The binder covered a surface of the target, a gamma-glutamylcyclotransferase AIG2-like domain-containing protein from Comamonadaceae, that consisted mostly of loops bordered by parts of helices and strands. This surface combined glycine-containing turns and aromatic side chains with a cluster of glutamates and a peripheral arginine. All structures and binding outcomes were computed, and none was tested by experiment.

Target sequence: MPQPPRFDSARHVFVYGTLRRGGSNDITRLDPPPVPVGTAAVPGVLYDLGAYPGIALTGPASEGEGRVPVLGEVYAITPALERCLDRIEEVWPEPSGEYVKREVMVCLKESGAELSCLVYEISPAFLRGAPRLLHGDWMASR

Starting binder, an 82-residue miniprotein: MPPDFTASQLRQYRRLRRAAAAGDLEGFFERMRELLAALAGGPAEDEEEREEKKALLRIILESFSDLLSEEEKAALRALIDA

Modelled complex:
């Protein structure tokens, strides 16, 4: 497989769980490392799966419902890093069915810029009645 | 802050969740035995390692109580309290 040109546009990922800076799978420790872009809050429900979380995206239509959004971080990533993330989340090469790759528009808190970001969304079949984290922040104290 | 489990611990826990979601009870208990054997640990562990293992056991007990017998729950509680 050919190497992408160095001037190819980077893809972006929104991470909200163990991939966050300081998490168990901290994305900044991966090789090749990502470029930090900013922080964001995404419409969705954050579930506590015990050792890691899962987001169920609710889309912009639900934003006015008084729900607390899911907090996370945005990174620019190479195709090589995207493949690494896909392996960590078990969406490739052997999909577990637990997480599904989605693309969503994300608004950066720092600039107000909107970016299309990859998100690893939890499949409903894997929730097993897991409780919600109503504050929306996996890294917050429990 | 959530506990900072090792990559190996996270993979083993994820396998438990996957087996449970699939209704694969034989696989679930095989993954549980493997995880418990790994948590039995080496002879020299510090307090942080011990507390991290107990945290994972508490998560297992809470997450899978619907699949565990009372005897199995008691065994997990004993490990947590040890």

Each design was made from the best design so far, initially the starting binder, and compared with it.

## Design 1: F5W and L67E

Phe5, in the binder's N-terminal loop, rested on target Ala51 and made a backbone hydrogen bond to Ser24. Binder Leu67, in helix 3, grazed target Arg128. With both replaced, the predicted hold on the target was much looser. No reliable binding arrangement emerged, so crowding by the larger ring could not be separated from the effect of the new charge.

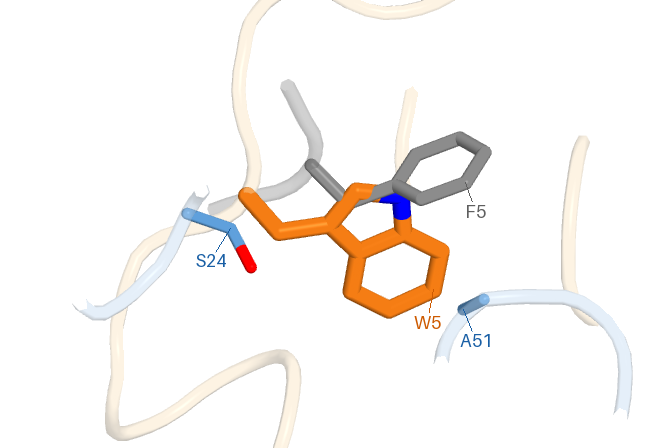
F5W beside target Ser24 and Ala51, with the old side chain gray, the new one orange and target residues blue. Dashes in these pictures mark polar contacts in a single prediction; the discussion ignores those that don't recur across predictions.

## Design 2: F5H and I59T

Binder Phe5 was replaced together with Ile59, a helix 3 residue lying against target Gly50. The pair was predicted to diminish affinity. The binder could not be placed with confidence. Both replacements added polarity, which may have suited the nonpolar contacts at target Gly50 and Ala51 poorly.

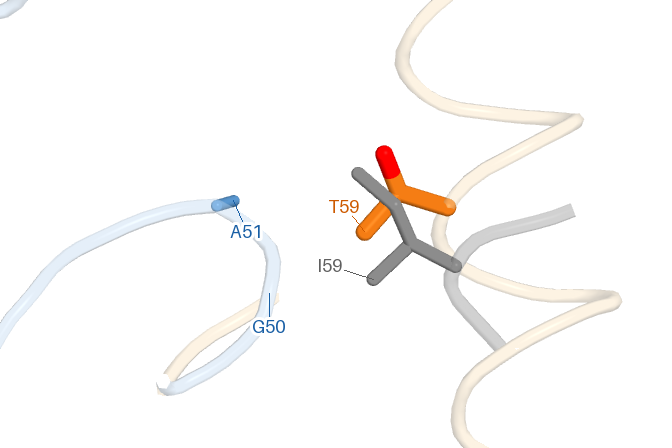
I59T with target Gly50 and Ala51.

## Design 3: P3M and I59V

In the binder, loop residue Pro3 brushed target Ser24, while Ile59 covered target Gly50. Modelled binding strength was lower than for the best design so far. Met3 and Val59 kept those contacts, and binder Arg14 gained a hydrogen bond to the backbone of target Ile88. The contacts did not explain the decline.

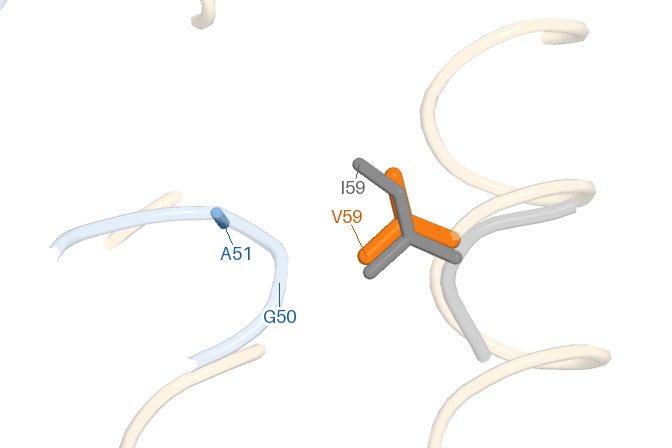
I59V with target Gly50 and Ala51.

## Design 4: A7P

Ala7, early in binder helix 1, had no consistent contact with the target. Proline there left predicted binding flat and was not retained. It lightly touched target Ser24 and Asn25. Binder Arg14 again bonded to target Ile88, while binder Met1 left target Met139. Proline is often tolerated in a helix's first turn, which may explain the neutral result.

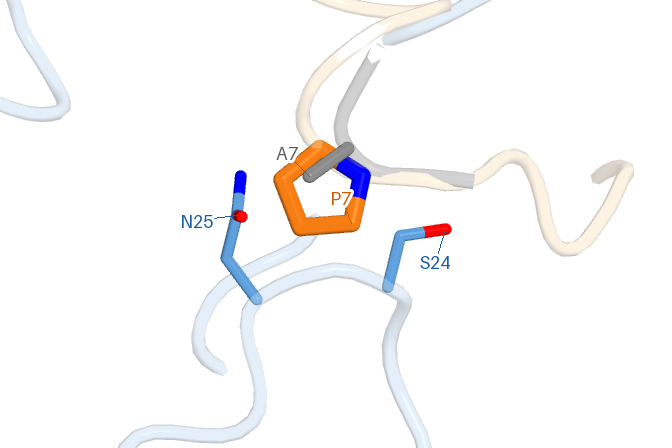
A7P near target Ser24 and Asn25.

## Design 5: F5H

Binder Phe5, the partner of target Ser24 and Ala51, was now replaced alone. The computed effect was a looser hold on the target. His5 made no lasting contact, and binder Met1 and Pro2 lost their contacts with the target's Trp138–Met139 stretch. New contacts from binder Leu10 and Arg14 did not compensate. The phenyl ring probably helped anchor the whole N-terminal loop, and its loss may also have accounted for design 2.

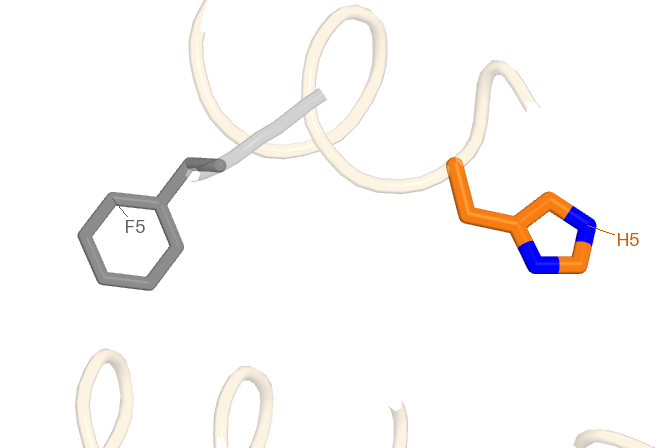
F5H, with the old binder superimposed on the new pose and no target residue near enough to draw.

## Design 6: R17F and I59L

Arg17, in binder helix 1, hydrogen-bonded to the backbone of target Leu49, Phe126 and Leu127 and lay against Leu49 and Tyr52, close to the like-charged Arg128. Binder Ile59 contacted target Gly50. The two replacements were predicted to diminish affinity sharply. No dependable complex was obtained. Phenylalanine cannot donate arginine's side-chain hydrogen bonds, a likely cause, although Leu59 was not tested separately.

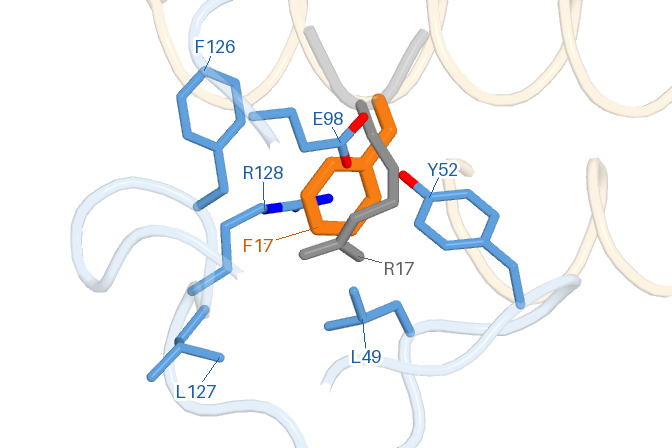
R17F among target Leu49, Tyr52, Phe126, Leu127 and Arg128.

## Design 7: A21V

Ala21, further along binder helix 1, touched target Phe126. Predicted binding strength for the valine variant was far higher, making it the best design so far. Val21 reached both Phe126 and Arg128 on the target, probably filling space that alanine had left open.

Elsewhere, binder Leu10 gained target Thr18 and Tyr52, and binder Tyr13 gained target Gly50, suggesting that the helix had settled more closely. Binder Met1 left target Met139, binder Asp4 lost its hydrogen bond to target Ser24, and binder Arg14 lost nonpolar contact with target Glu90.

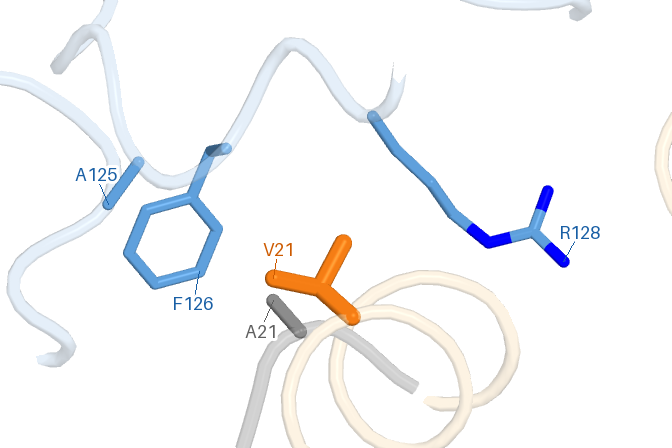
A21V beside target Ala125, Phe126 and Arg128.

## Design 8: D4P and S63F

Binder Asp4 now only skimmed the target's Gly22–Ser24 loop. Binder Ser63, in helix 3, had begun with a backbone hydrogen bond to target Arg128. With both replaced, modelled binding went up, and this became the best design so far, carrying A21V, D4P and S63F.

Pro4 sat against target Gly23, and Phe63 spread across target Asp48, Leu49, Gly50 and Pro131. At target Leu49, binder Tyr13 gained a packing contact while binder Arg17 lost its hydrogen bond. A stiffer loop, broader surface coverage or both could have produced the gain.

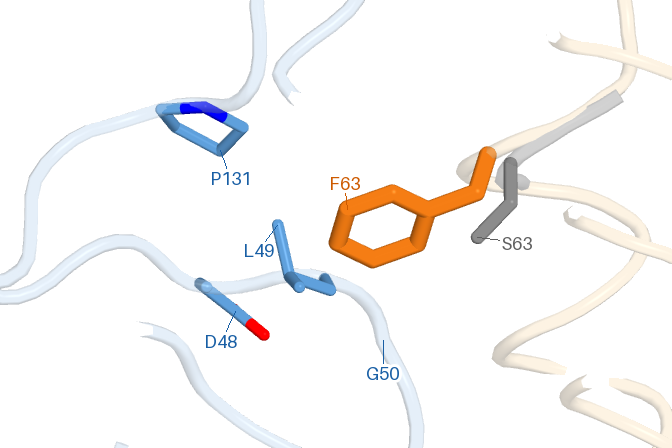
S63F with target Asp48, Leu49, Gly50 and Pro131.

## Design 9: L10I and F63S

Leu10, in binder helix 1, contacted target Thr18, Ser24, Ala51 and Tyr52, and binder Phe63 covered target Asp48–Gly50 and Pro131. The predicted hold was neither tighter nor looser, and neither replacement was kept. Ile10 retained only Ser24 and Ala51, and Ser63 just reached Gly50. Binder Arg14 added packing and a backbone hydrogen bond with target Glu89. Either this offset the losses, or the lost contacts had contributed little.

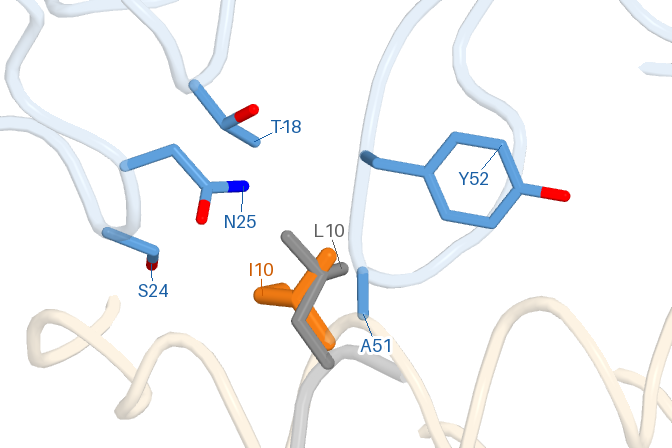
L10I with target Thr18, Ser24, Asn25, Ala51 and Tyr52.

## Design 10: M32I and F63E

Met32, in binder helix 2, made no regular target contact, whereas binder Phe63 lay over the patch around target Gly50. Together the replacements were predicted to diminish affinity greatly. Ile32 stayed off the interface, and Glu63 only brushed target Leu49 and Gly50. Binder Asp66 lost its salt bridge to target Arg128, although binder Val21 gained a backbone hydrogen bond there. Repulsion between Glu63 and target Asp48 was plausible, but Ile32 might also have disturbed the binder's fold.

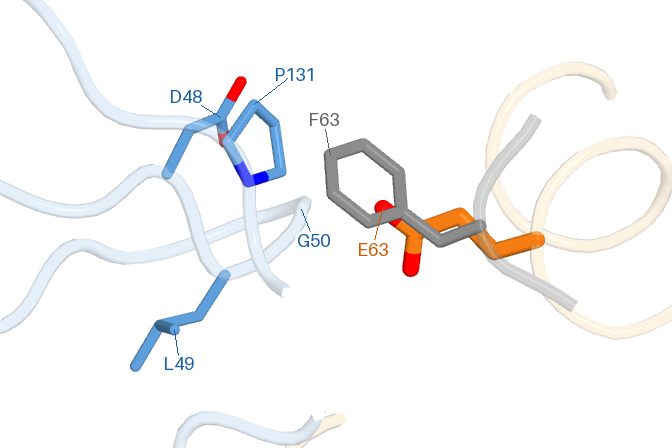
F63E with target Asp48, Leu49, Gly50 and Pro131.

## Design 11: A7E and L67V

Binder Ala7 lay at the fringe of target Ser24 and Asn25, and binder Leu67 at the fringe of target Arg128. Computed binding strength was level with the best design so far, which was retained. Both new residues kept these marginal contacts, and binder Phe63 added a backbone hydrogen bond to Arg128. The two positions were probably too peripheral for these replacements to matter.

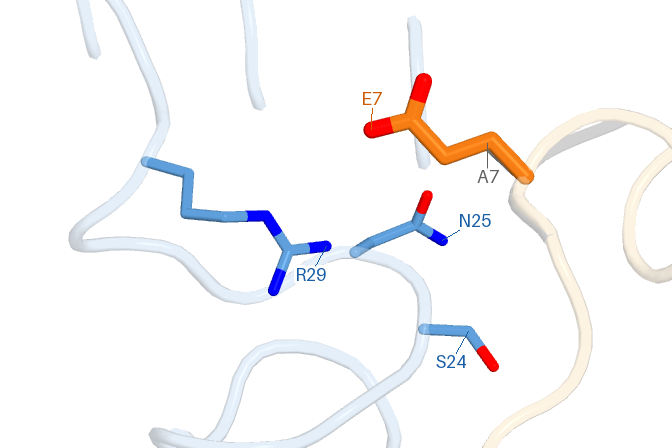
A7E near target Ser24, Asn25 and Arg29.

## Design 12: R18V and V21E

In binder helix 1, Arg18 formed a salt bridge with target Glu90, and Val21 leaned on target Phe126 and Arg128. Replacing both sent predicted binding far down. The binder's position became uncertain. Removing the charge pair and placing a carboxylate against an aromatic ring could each have been costly.

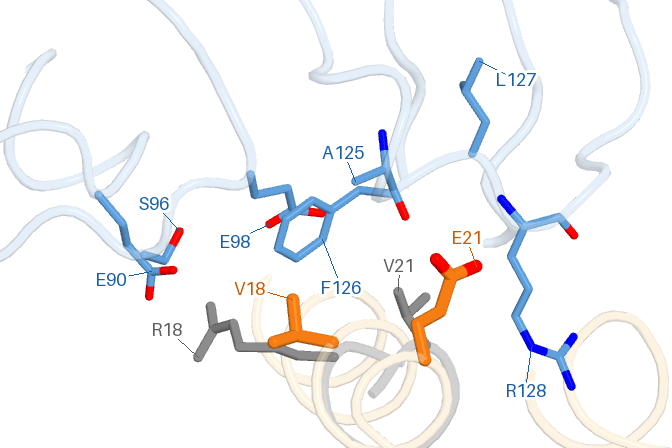
R18V and V21E overlaid on the earlier design's pose, with target Glu90, Phe126 and Arg128.

## Design 13: R14F

Arg14, in binder helix 1, formed salt bridges with target Glu89, Glu90 and Glu98, bonded to the Ile88 backbone and lay against Tyr52 and Tyr99. With phenylalanine there, the modelled hold was far looser. No credible arrangement remained. Because this was the only replacement, it suggested that the acidic pocket needed a charged hydrogen-bond donor, a role an aromatic ring could not fill.

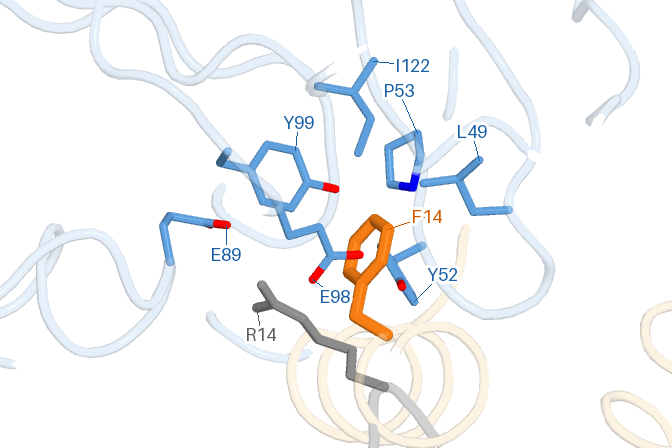
R14F overlaid on the earlier design's pose, with target Tyr52, Glu89, Glu98 and Tyr99.

## Design 14: Y13N and I59F

Tyr13, in binder helix 1, stretched along target Leu49–Tyr52 and hydrogen-bonded to the Leu49 backbone. Binder Ile59 met the same target loop at Gly50. The pair was expected to diminish affinity severely. The complex could not be modelled reliably. Asparagine was probably too small to cover the loop, and Phe59 may have crowded it.

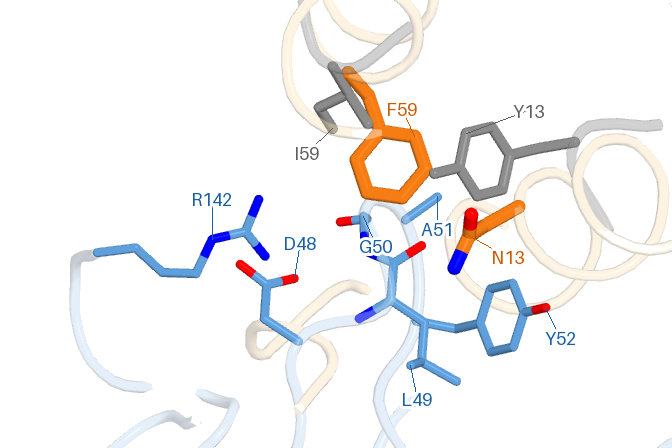
Y13N and I59F overlaid on the earlier design's pose, with target Leu49, Gly50, Ala51 and Tyr52.

## Design 15: R17W and R18F

Binder Arg17 contacted target Leu49 and Tyr52 and bonded to the backbone of Phe126 and Leu127, while binder Arg18 paired with target Glu90. Predicted binding strength for this variant was far lower than for the best design so far. The binder moved to a different pose, with Trp17 against target Thr28 and Pro36 and bonded to the Pro34 backbone, and Phe18 against target Pro33. The arginines' polar contacts had probably helped specify the original site.

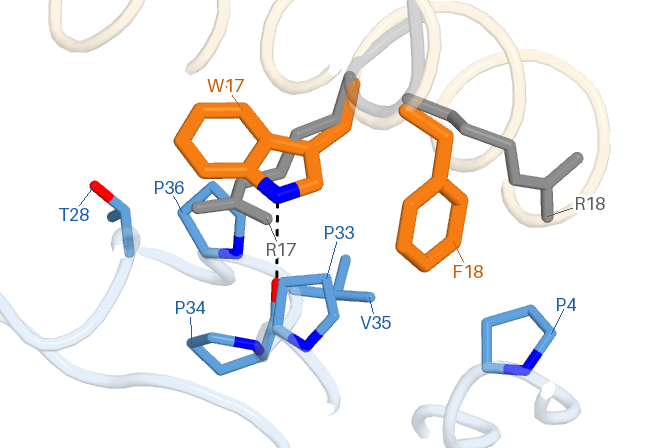
R17W and R18F with target Thr28, Pro33, Pro34 and Pro36, the old binder superimposed on the new pose.

## Design 16: F5Y and R17Q

Binder Phe5 engaged target Ser24 and Ala51, and binder Arg17 linked target Leu49 and Tyr52 to Phe126 and Leu127. With both replaced, computed binding was down steeply. No trustworthy placement was found. Glutamine may have lacked the reach and donors of arginine, but the added hydroxyl on Tyr5 could also have contributed.

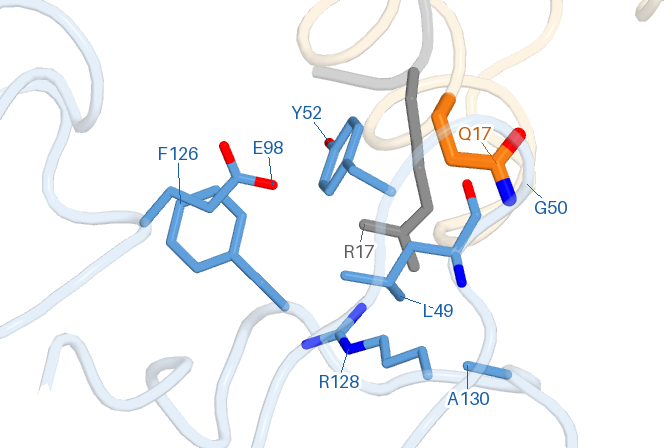
R17Q with target Leu49, Tyr52, Phe126 and Arg128.

## Design 17: F63N

Binder Phe63, covering target Asp48–Gly50 and Pro131, was replaced alone. The predicted hold was essentially unchanged, and the replacement was not adopted. Asn63 gave up that coverage but made a backbone hydrogen bond to target Arg128, which binder Ala20 also touched. Binder Tyr13 lost its packing against target Leu49. As in design 9, the ring appeared dispensable, hinting that D4P contributed to the gain in design 8.

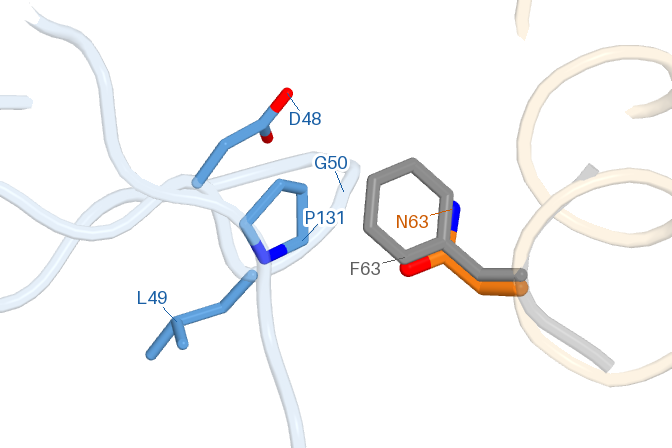
F63N with target Asp48, Leu49, Gly50 and Pro131.

## The resulting binder and its interface

Design 8 was the best overall. With D4P, A21V and S63F, it had a confidently modelled interface and was predicted to bind far better than the starting binder.

Final sequence: MPPPFTASQLRQYRRLRRAAVAGDLEGFFERMRELLAALAGGPAEDEEEREEKKALLRIILEFFSDLLSEEEKAALRALIDA

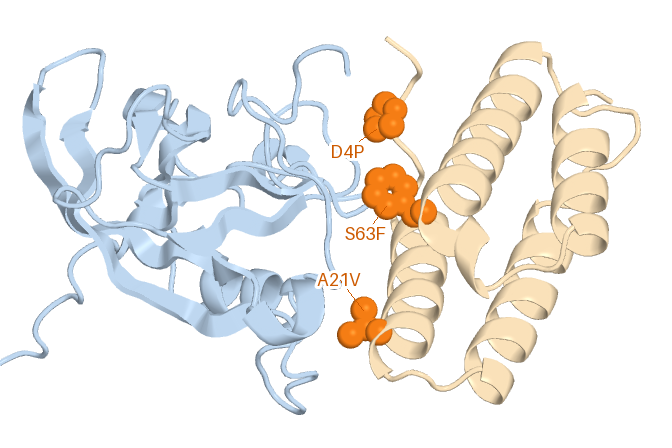
The final complex, with the target pale blue, the binder pale orange and side chains differing from the start as orange spheres.

The predictions favored an interface carried by binder helix 1. Arg14 in the target's glutamate cluster and the small hydrophobic Val21 against target Phe126 and Arg128 had the clearest support. They also favored keeping binder Tyr13 along target Leu49–Tyr52, Arg17 at the backbone of target Phe126 and Leu127, and Arg18 opposite target Glu90, although these were changed only in pairs.

Around that core, the predictions favored binder Phe5 on target Ala51, an aliphatic residue at position 10 and, less certainly, Pro4 and Ile59 against the target's loop glycines. Binder position 7 was permissive, and position 63 accepted phenylalanine, serine or asparagine. The changes to avoid were aromatic replacements of the interface arginines, histidine at position 5 and, tentatively, glutamate at positions 21 and 63.